Mutating a minibinder against the transcriptional regulator np20

The target is np20 from a Magnetococcales bacterium, possibly a single domain of it: MQTGFLPFQHDHDRCKAGILGKADAICRQKKVRLTPQRREVLAILSGSHRCLGAYDILGQMNGRTGRRLAPMAVYRSLEFLMDMGLVHRVGIRNAYFACTHPGHDQRPQFWICRHCDCVVETESYAIANLLPQVAQDIGFNLETVNVELVGVCSDCKGEHS

The starting binder has 63 residues: GDRFEEFLRELRRIFRDREDQRWFLDMFQEFYEKARDRGDEEALREIEREFVEYFYERLRRRN

The predicted pose of the binder on its target:
Amino acid sequence: MQTGFLPFQHDHDRCKAGILGKADAICRQKKVRLTPQRREVLAILSGSHRCLGAYDILGQMNGRTGRRLAPMAVYRSLEFLMDMGLVHRVGIRNAYFACTHPGHDQRPQFWICRHCDCVVETESYAIANLLPQVAQDIGFNLETVNVELVGVCSDCKGEHS
Amino acid sequence: GDRFEEFLRELRRIFRDREDQRWFLDMFQEFYEKARDRGDEEALREIEREFVEYFYERLRRRN
């Protein structure tokens, strides 16, 4: 599984296969169907480690199938995948990312490169524990945490430094 | 066109406190805006048809 920003020679096919295999297992356990269309949306998202908007997902599905799929097909697939914890919505980019650790209930952090849209998911306990401690110090009842961090990955920084 | 975009804005105002409806409206607005910016008239018509069908189905089921 991808655990950080990787050089361009990362084996995306191996990471994609791992994500899809876990999705098959989770759907089987919950006795729901990972239909071919739902699986294809997940495959598109898991193949590049980039967040993608819904319109771009539709475009890639249409290119792969040679069919003109309706926008609703993307919406329904994303709804299912997010309900299953297989896809995350990246709010700051209004885009979607395949979960690299499905089945975990940890509060992940998303690191987003503003140049290439590559997203890395981390589960840093140090970051996750700091926020509740700060909330306690200021007397705040912390209910929801979404950690999205925008910056520049090493590949893009070396190109634009 | 402009009438559909105005309709979406009105729905967002009415359903601003419904997170599931907000997400759906945001996504369809993105589809519409991207198709409009690309001049894809066929996509615009399809998006409008699907939005009406989906939203009507949701209203029938929940309200």

The target's site includes Ala54, Tyr55 and Leu58 on one helix, Pro71, Met72, Tyr75, Arg76, Glu79 and Asp83 on another, and Arg89 and Tyr96 on strands. The binder meets this mix of nonpolar and charged surface mainly with its second and third helices. All structures and outcomes here are computed predictions, untested by experiment. Each mutant is made from and compared with the incumbent, the best design so far, which at first is the starting binder.

1. We need a binder at least as good as the incumbent. Does the mutant with W23E, F24D, E50L and R58N clear that bar? No, it is predicted to fall short. The incumbent's Trp23 and Phe24 cover the target's surface around Tyr75, Glu50 hydrogen-bonds to the backbone of the target's Met72, and Arg58 pairs with the target's Glu79. The mutant has no reliable placement. Putting acids on largely nonpolar surface may be costly, though no mutation is tested alone.

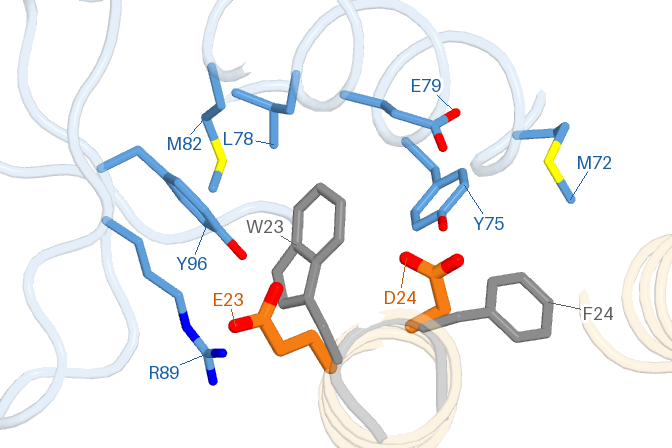
W23E and F24D, overlaid on the incumbent's pose near the target's Met72, Tyr75 and Tyr96, with old side chains gray, new ones orange and target residues blue. Here and below, any dashes link polar atoms that lie close in one sampled model; only those that persist from model to model count as bonds in the text.

2. What consequence does E42H have for binding? Essentially none is predicted. The binder's Glu42, on the third helix, only grazes the target's Arg68, and histidine finds no lasting partner. Elsewhere, the binder's Arg38 gains a hydrogen bond to the target's Tyr55, while its Tyr54 loses one to the target's Tyr75. The incumbent stays.

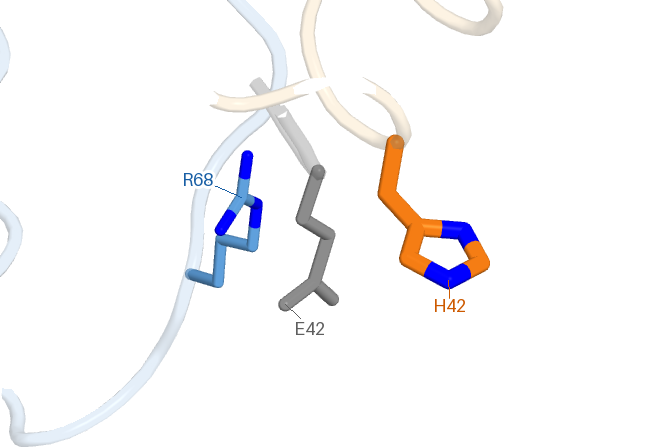
E42H beside the target's Arg68.

3. After Y54R, how well does the binder bind? Probably less well, the prediction says. The binder's Tyr54, on the third helix, rests against the target's Met72 and Tyr75 and hydrogen-bonds to the latter. With arginine, no dependable complex emerges. The target's Arg76 is close by, so repulsion between positive charges is a plausible cause.

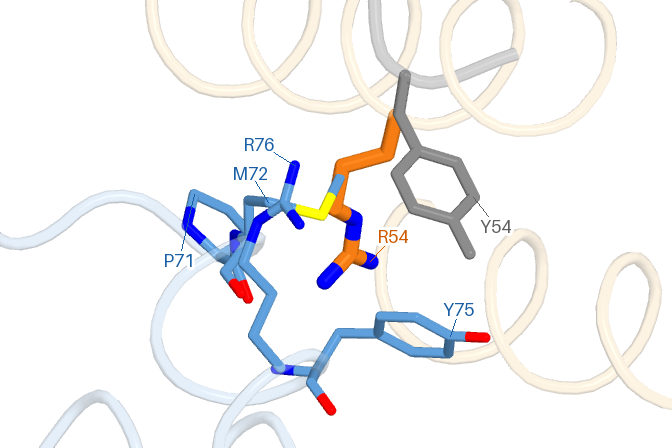
Y54R, overlaid on the incumbent's pose near the target's Met72, Tyr75 and Arg76.

4. Should we prioritize D26E when choosing which binders to make? There is no particular reason to, as predicted binding is about the same. The binder's Asp26, on the second helix, forms a salt bridge with the target's Arg89, and the longer glutamate keeps it. Either acid seems to serve, and Asp26 stays.

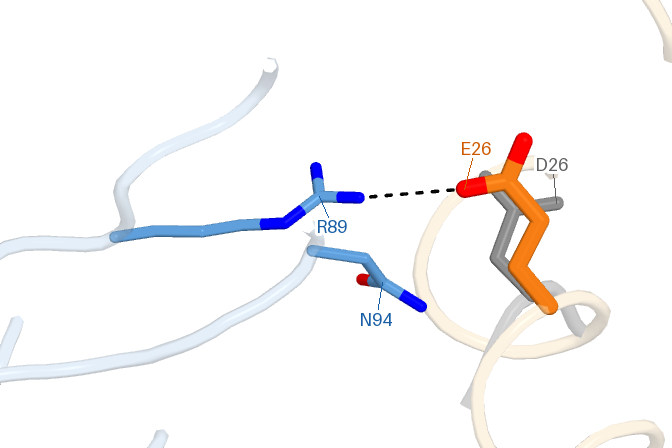
D26E with the target's Arg89 and Asn94.

5. What is the predicted effect of F28M, E30G, E42D and Y54K on binding? Negative. The incumbent's Phe28 and Tyr54 lean on the target's Met72, while Glu30 and Glu42 make only glancing contact. The mutant's placement is uncertain. Lysine may repeat arginine's trouble near the target's Arg76, and glycine may loosen the binder's second helix.

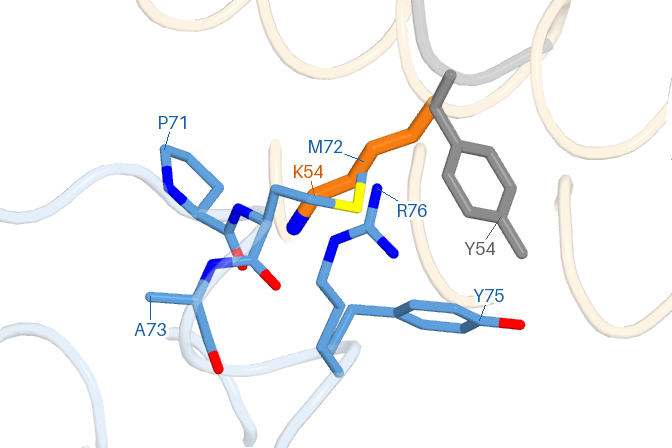
Y54K, overlaid on the incumbent's pose near the target's Met72, Tyr75 and Arg76.

6. Does D20R at least match the incumbent? Yes, and it is predicted to surpass it. The binder's Asp20, early in the second helix, just brushes the target's Tyr75. Arginine reaches the target's Glu79 and Asp83 and forms salt bridges, so reversing the charge appears to suit this acidic patch. The binder's Arg38 also gains a hydrogen bond to the target's Tyr55. This mutant becomes the incumbent.

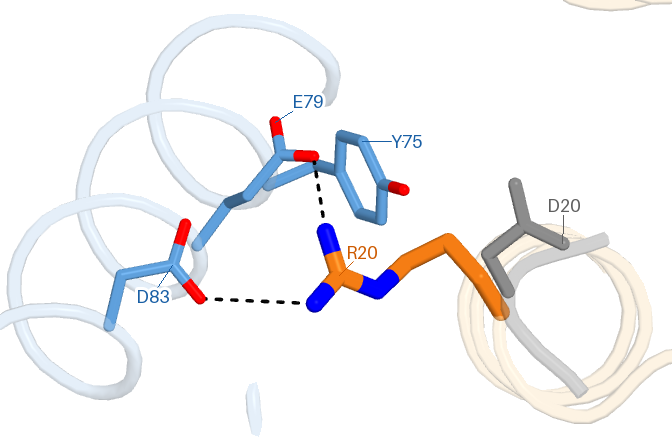
D20R with the target's Tyr75, Glu79 and Asp83.

7. What do Y54E and F55I do to binding? It is predicted to become stronger. The binder's Glu54 keeps the tyrosine's contact with the target's Met72 and adds a salt bridge to Arg76. Neither phenylalanine nor isoleucine at binder position 55 steadily touches the target. The new charge pair is the likelier explanation, though it is not isolated. Both mutations are carried forward.

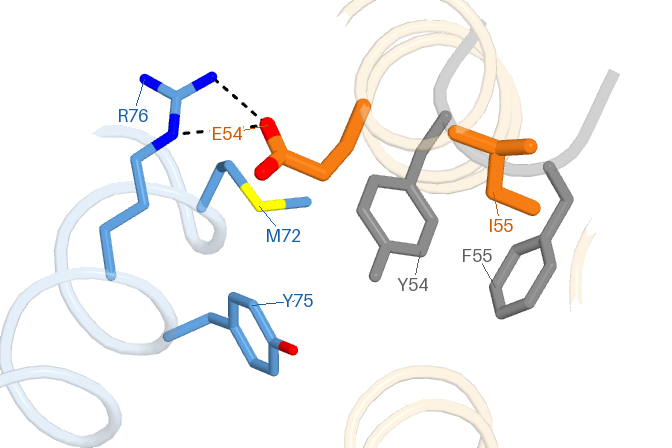
Y54E and F55I, with the target's Met72, Tyr75 and Arg76.

8. How well is the binder expected to bind after F24V and F31Y? Much less well than before. The incumbent's Phe24 lies against the target's Tyr75, and Phe31 nestles among the target's Ala54, Tyr55, Leu58 and Pro71. The mutant cannot be placed with confidence. Valine may be too short to reach Tyr75, or tyrosine's hydroxyl may be unwelcome in the nonpolar pocket.

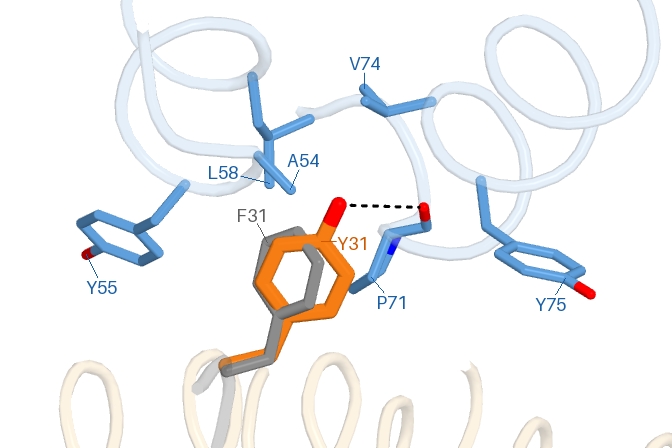
F31Y among the target's Ala54, Tyr55, Leu58 and Pro71.

9. Does the mutant with W23Y, F24H, F31H and E54S deserve priority? No, predicted binding falls sharply. In the incumbent, Trp23, Phe24 and Phe31 spread along the target's nonpolar surface, and Glu54 pairs with the target's Arg76. No trustworthy arrangement is found for the mutant. Histidines are more polar than the rings they replace and serine cannot form a salt bridge, so several losses may add up.

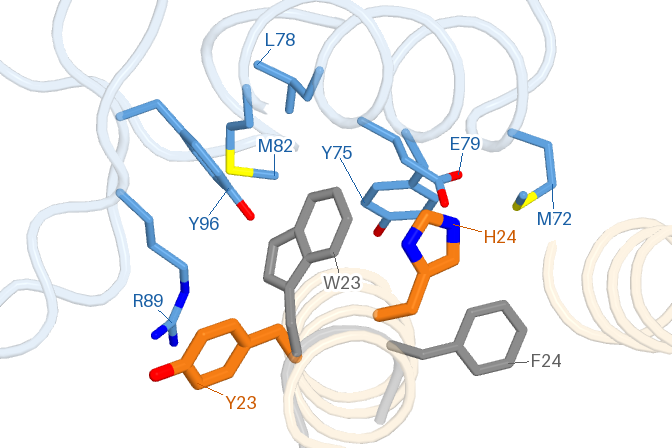
W23Y and F24H near the target's Met72, Tyr75, Met82 and Tyr96.

10. How are R20G, E30R, F51I and E54K predicted to affect binding? Negatively, and by a wide margin. The incumbent's Arg20 and Glu54 form salt bridges, Glu30 hydrogen-bonds to the backbone of the target's Ala54 and Tyr55, and Phe51 touches the target's Met72. The mutant finds no convincing fit. Glycine cannot pair with the target's acids, and lysine again brings positive charge near the target's Arg76, either of which could contribute.

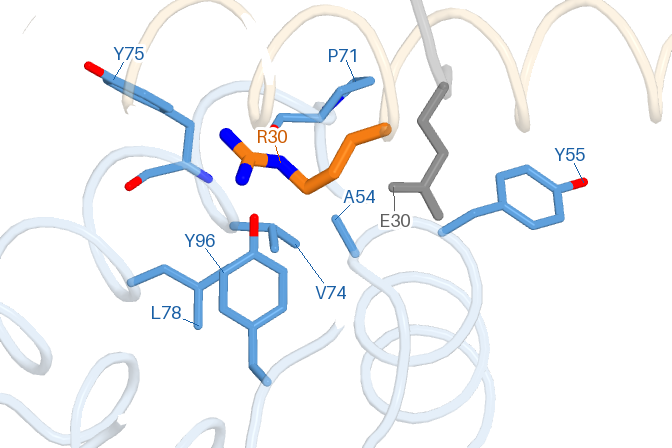
E30R, overlaid on the incumbent's pose near the target's Ala54, Tyr55 and Tyr75.

11. Is the F31I mutant at least as good as the incumbent? Yes, it is predicted to roughly match it. The binder's Ile31 keeps the target's Ala54 and Tyr55 but lets go of Leu58 and Pro71. The binder's Phe28 now reaches that proline, perhaps compensating, amid other small rearrangements. The pocket apparently accepts a smaller nonpolar side chain, but Phe31 stays.

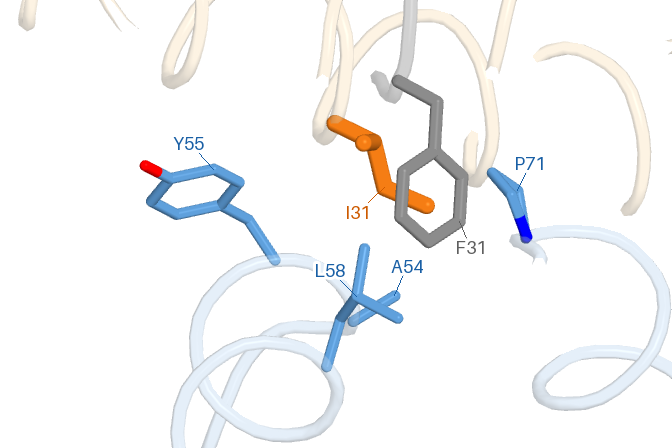
F31I among the target's Ala54, Tyr55, Leu58 and Pro71.

12. What consequence do D2G, R20K, W23V and F24Y have for binding? It is predicted to become much stronger. The binder's Lys20 keeps only the salt bridge to the target's Asp83. Val23 touches just the target's Arg89, giving up tryptophan's broad coverage and its hydrogen bond to Tyr96. The binder's Tyr24 holds the target's Tyr75 and adds Met72, while position 2 remains off the interface. These contacts do not explain so large a gain, and no single mutation can be credited, but the tryptophan is evidently dispensable here. All four pass into the new incumbent.

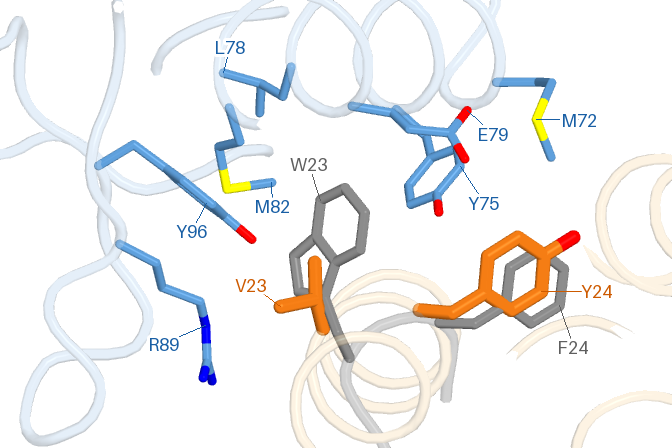
W23V and F24Y near the target's Met72, Tyr75, Arg89 and Tyr96.

13. After D26W, K34Y, F51M and R58H, how well does the binder bind? It is expected to bind far less well. The incumbent's Asp26 and Arg58 pair with the target's Arg89 and Glu79, while its Lys34 and Phe51 rest on the target's Tyr55 and Met72. The mutant has no well-defined position. Tryptophan and mostly neutral histidine are poor substitutes in those charge pairs, which may account for the drop.

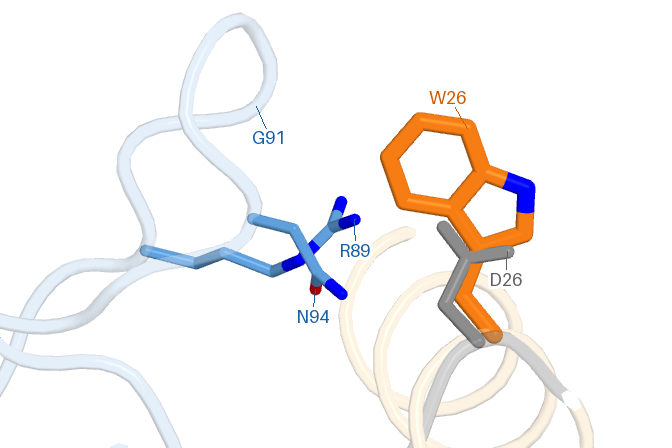
D26W, overlaid on the incumbent's pose near the target's Arg89 and Asn94.

14. Should we prioritize K34I with L59R? Not particularly, since predicted binding is about unchanged. The binder's Ile34 lies on the target's Tyr55 as lysine did, suggesting that this contact needs hydrocarbon more than charge. Binder position 59 has no regular contact before or after. The incumbent remains.

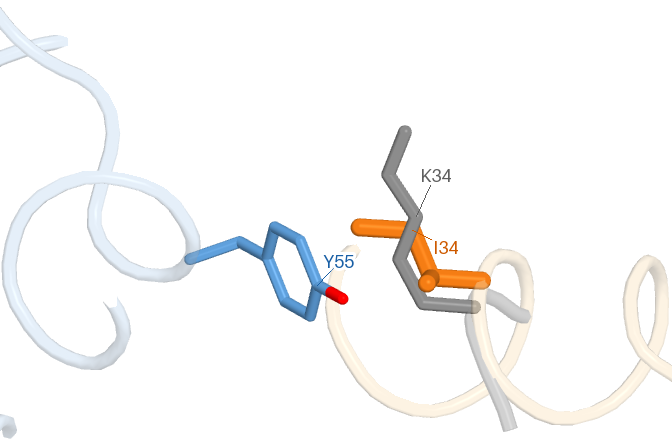
K34I beside the target's Tyr55.

15. What is the predicted effect of F15L, E19L, I47M and E54F? Negative, strongly so. The binder's Leu19 loses glutamate's salt bridge to the target's Arg89. Phe54 sits on the target's Met72 and Tyr75 but cannot pair with Arg76. The binder's loop position 15 loses its faint contacts, position 47 still skims the target's Pro71, and the whole binder shifts. The added nonpolar contact seemingly cannot replace the lost charge pairs.

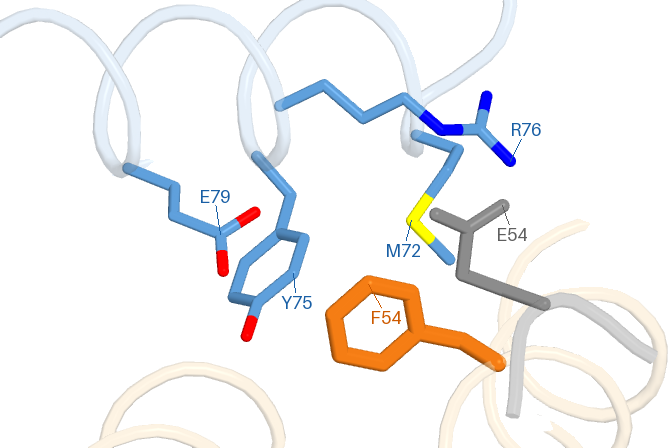
E54F with the target's Met72, Tyr75, Arg76 and Glu79.

16. Does the mutant with F31M and F51Y meet the incumbent's standard? No, it is predicted to fall short. The binder's Met31 keeps all of phenylalanine's pocket partners, but Tyr51 loses hold of the target's Met72. The binder shifts, so that its Phe7 and Glu10 meet that methionine while Glu54 leaves it. This points toward position 51, without excluding a role for F31M.

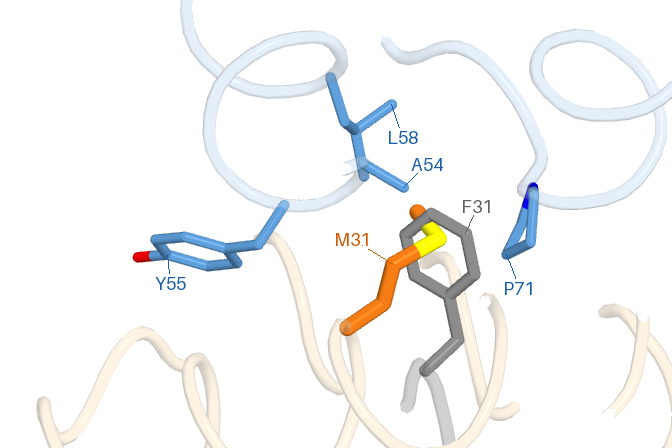
F31M among the target's Ala54, Tyr55, Leu58 and Pro71.

17. What do R22K, E30W, F51L and E54M do to binding? It is predicted to become much weaker. The incumbent's Arg22 hardly reaches the target's Arg89, but Glu30 hydrogen-bonds to the backbone of the target's Tyr55, and Phe51 and Glu54 flank the target's Met72. The mutant's docking is unreliable. Bulky tryptophan cannot accept that hydrogen bond and methionine cannot form a salt bridge with the target's Arg76, so both are suspects.

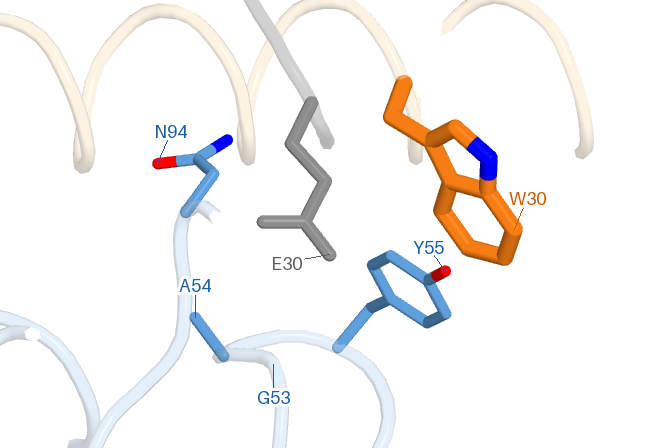
E30W near the target's Gly53, Ala54, Tyr55 and Asn94.

18. How well is the binder expected to bind after E19K, R22Y, Y24H and E30N? Far less well than before. The incumbent's Glu19 pairs with the target's Arg89, which Arg22 grazes. Its Tyr24 spans the target's Met72 and Tyr75, and Glu30 holds the backbone of the target's Tyr55. No secure placement results for the mutant. Lysine may repel Arg89, and the smaller histidine and asparagine may fall short of their partners.

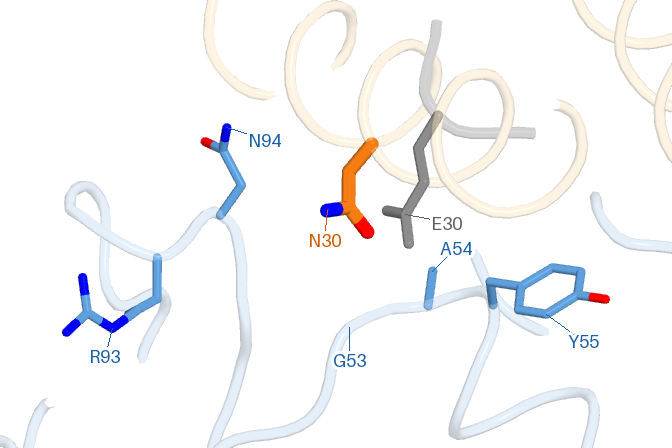
E30N near the target's Gly53, Ala54, Tyr55 and Asn94.

The best design overall is mutant 12, which differs from the start by D2G, D20K, W23V, F24Y, Y54E and F55I. It has a confidently modelled interface and is predicted to bind far better than the starting binder.

Its sequence is: GGRFEEFLRELRRIFRDREKQRVYLDMFQEFYEKARDRGDEEALREIEREFVEEIYERLRRRN

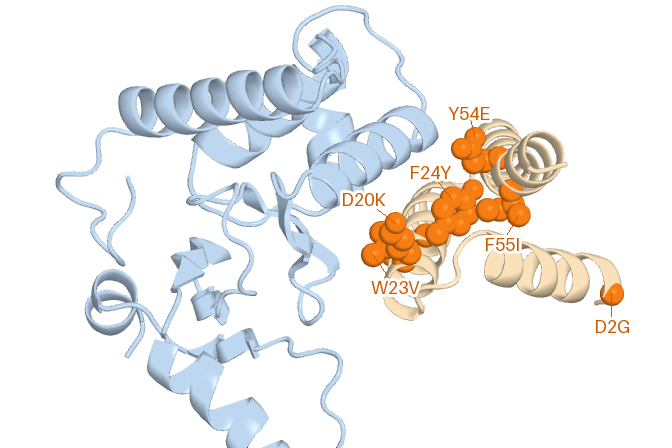
The final complex, with the target pale blue, the binder pale orange and side chains that differ from the start as orange spheres.

So what does this target want? The predictions favor a nonpolar center. The binder's Tyr24 and Met27 cover the target's Tyr75, Phe51 meets the target's Met72, and phenylalanine or isoleucine at binder position 31 sits by the target's Ala54 and Tyr55. Valine suffices at binder position 23, and lysine or isoleucine at 34.

Around that center, they favor complementary charges. A basic residue at binder position 20 faces the target's Asp83, and Arg58 faces the target's Glu79. Acids at binder positions 19 and 26 meet the target's Arg89, Glu54 meets the target's Arg76, and Glu30 hydrogen-bonds to the target's backbone at Tyr55.

The predictions argue against positive charge at binder position 54. More tentatively, because these mutations come in groups, they also disfavor giving up the salt bridges, removing the large ring at 24, placing polar groups at 31, and replacing Glu30 or Phe51.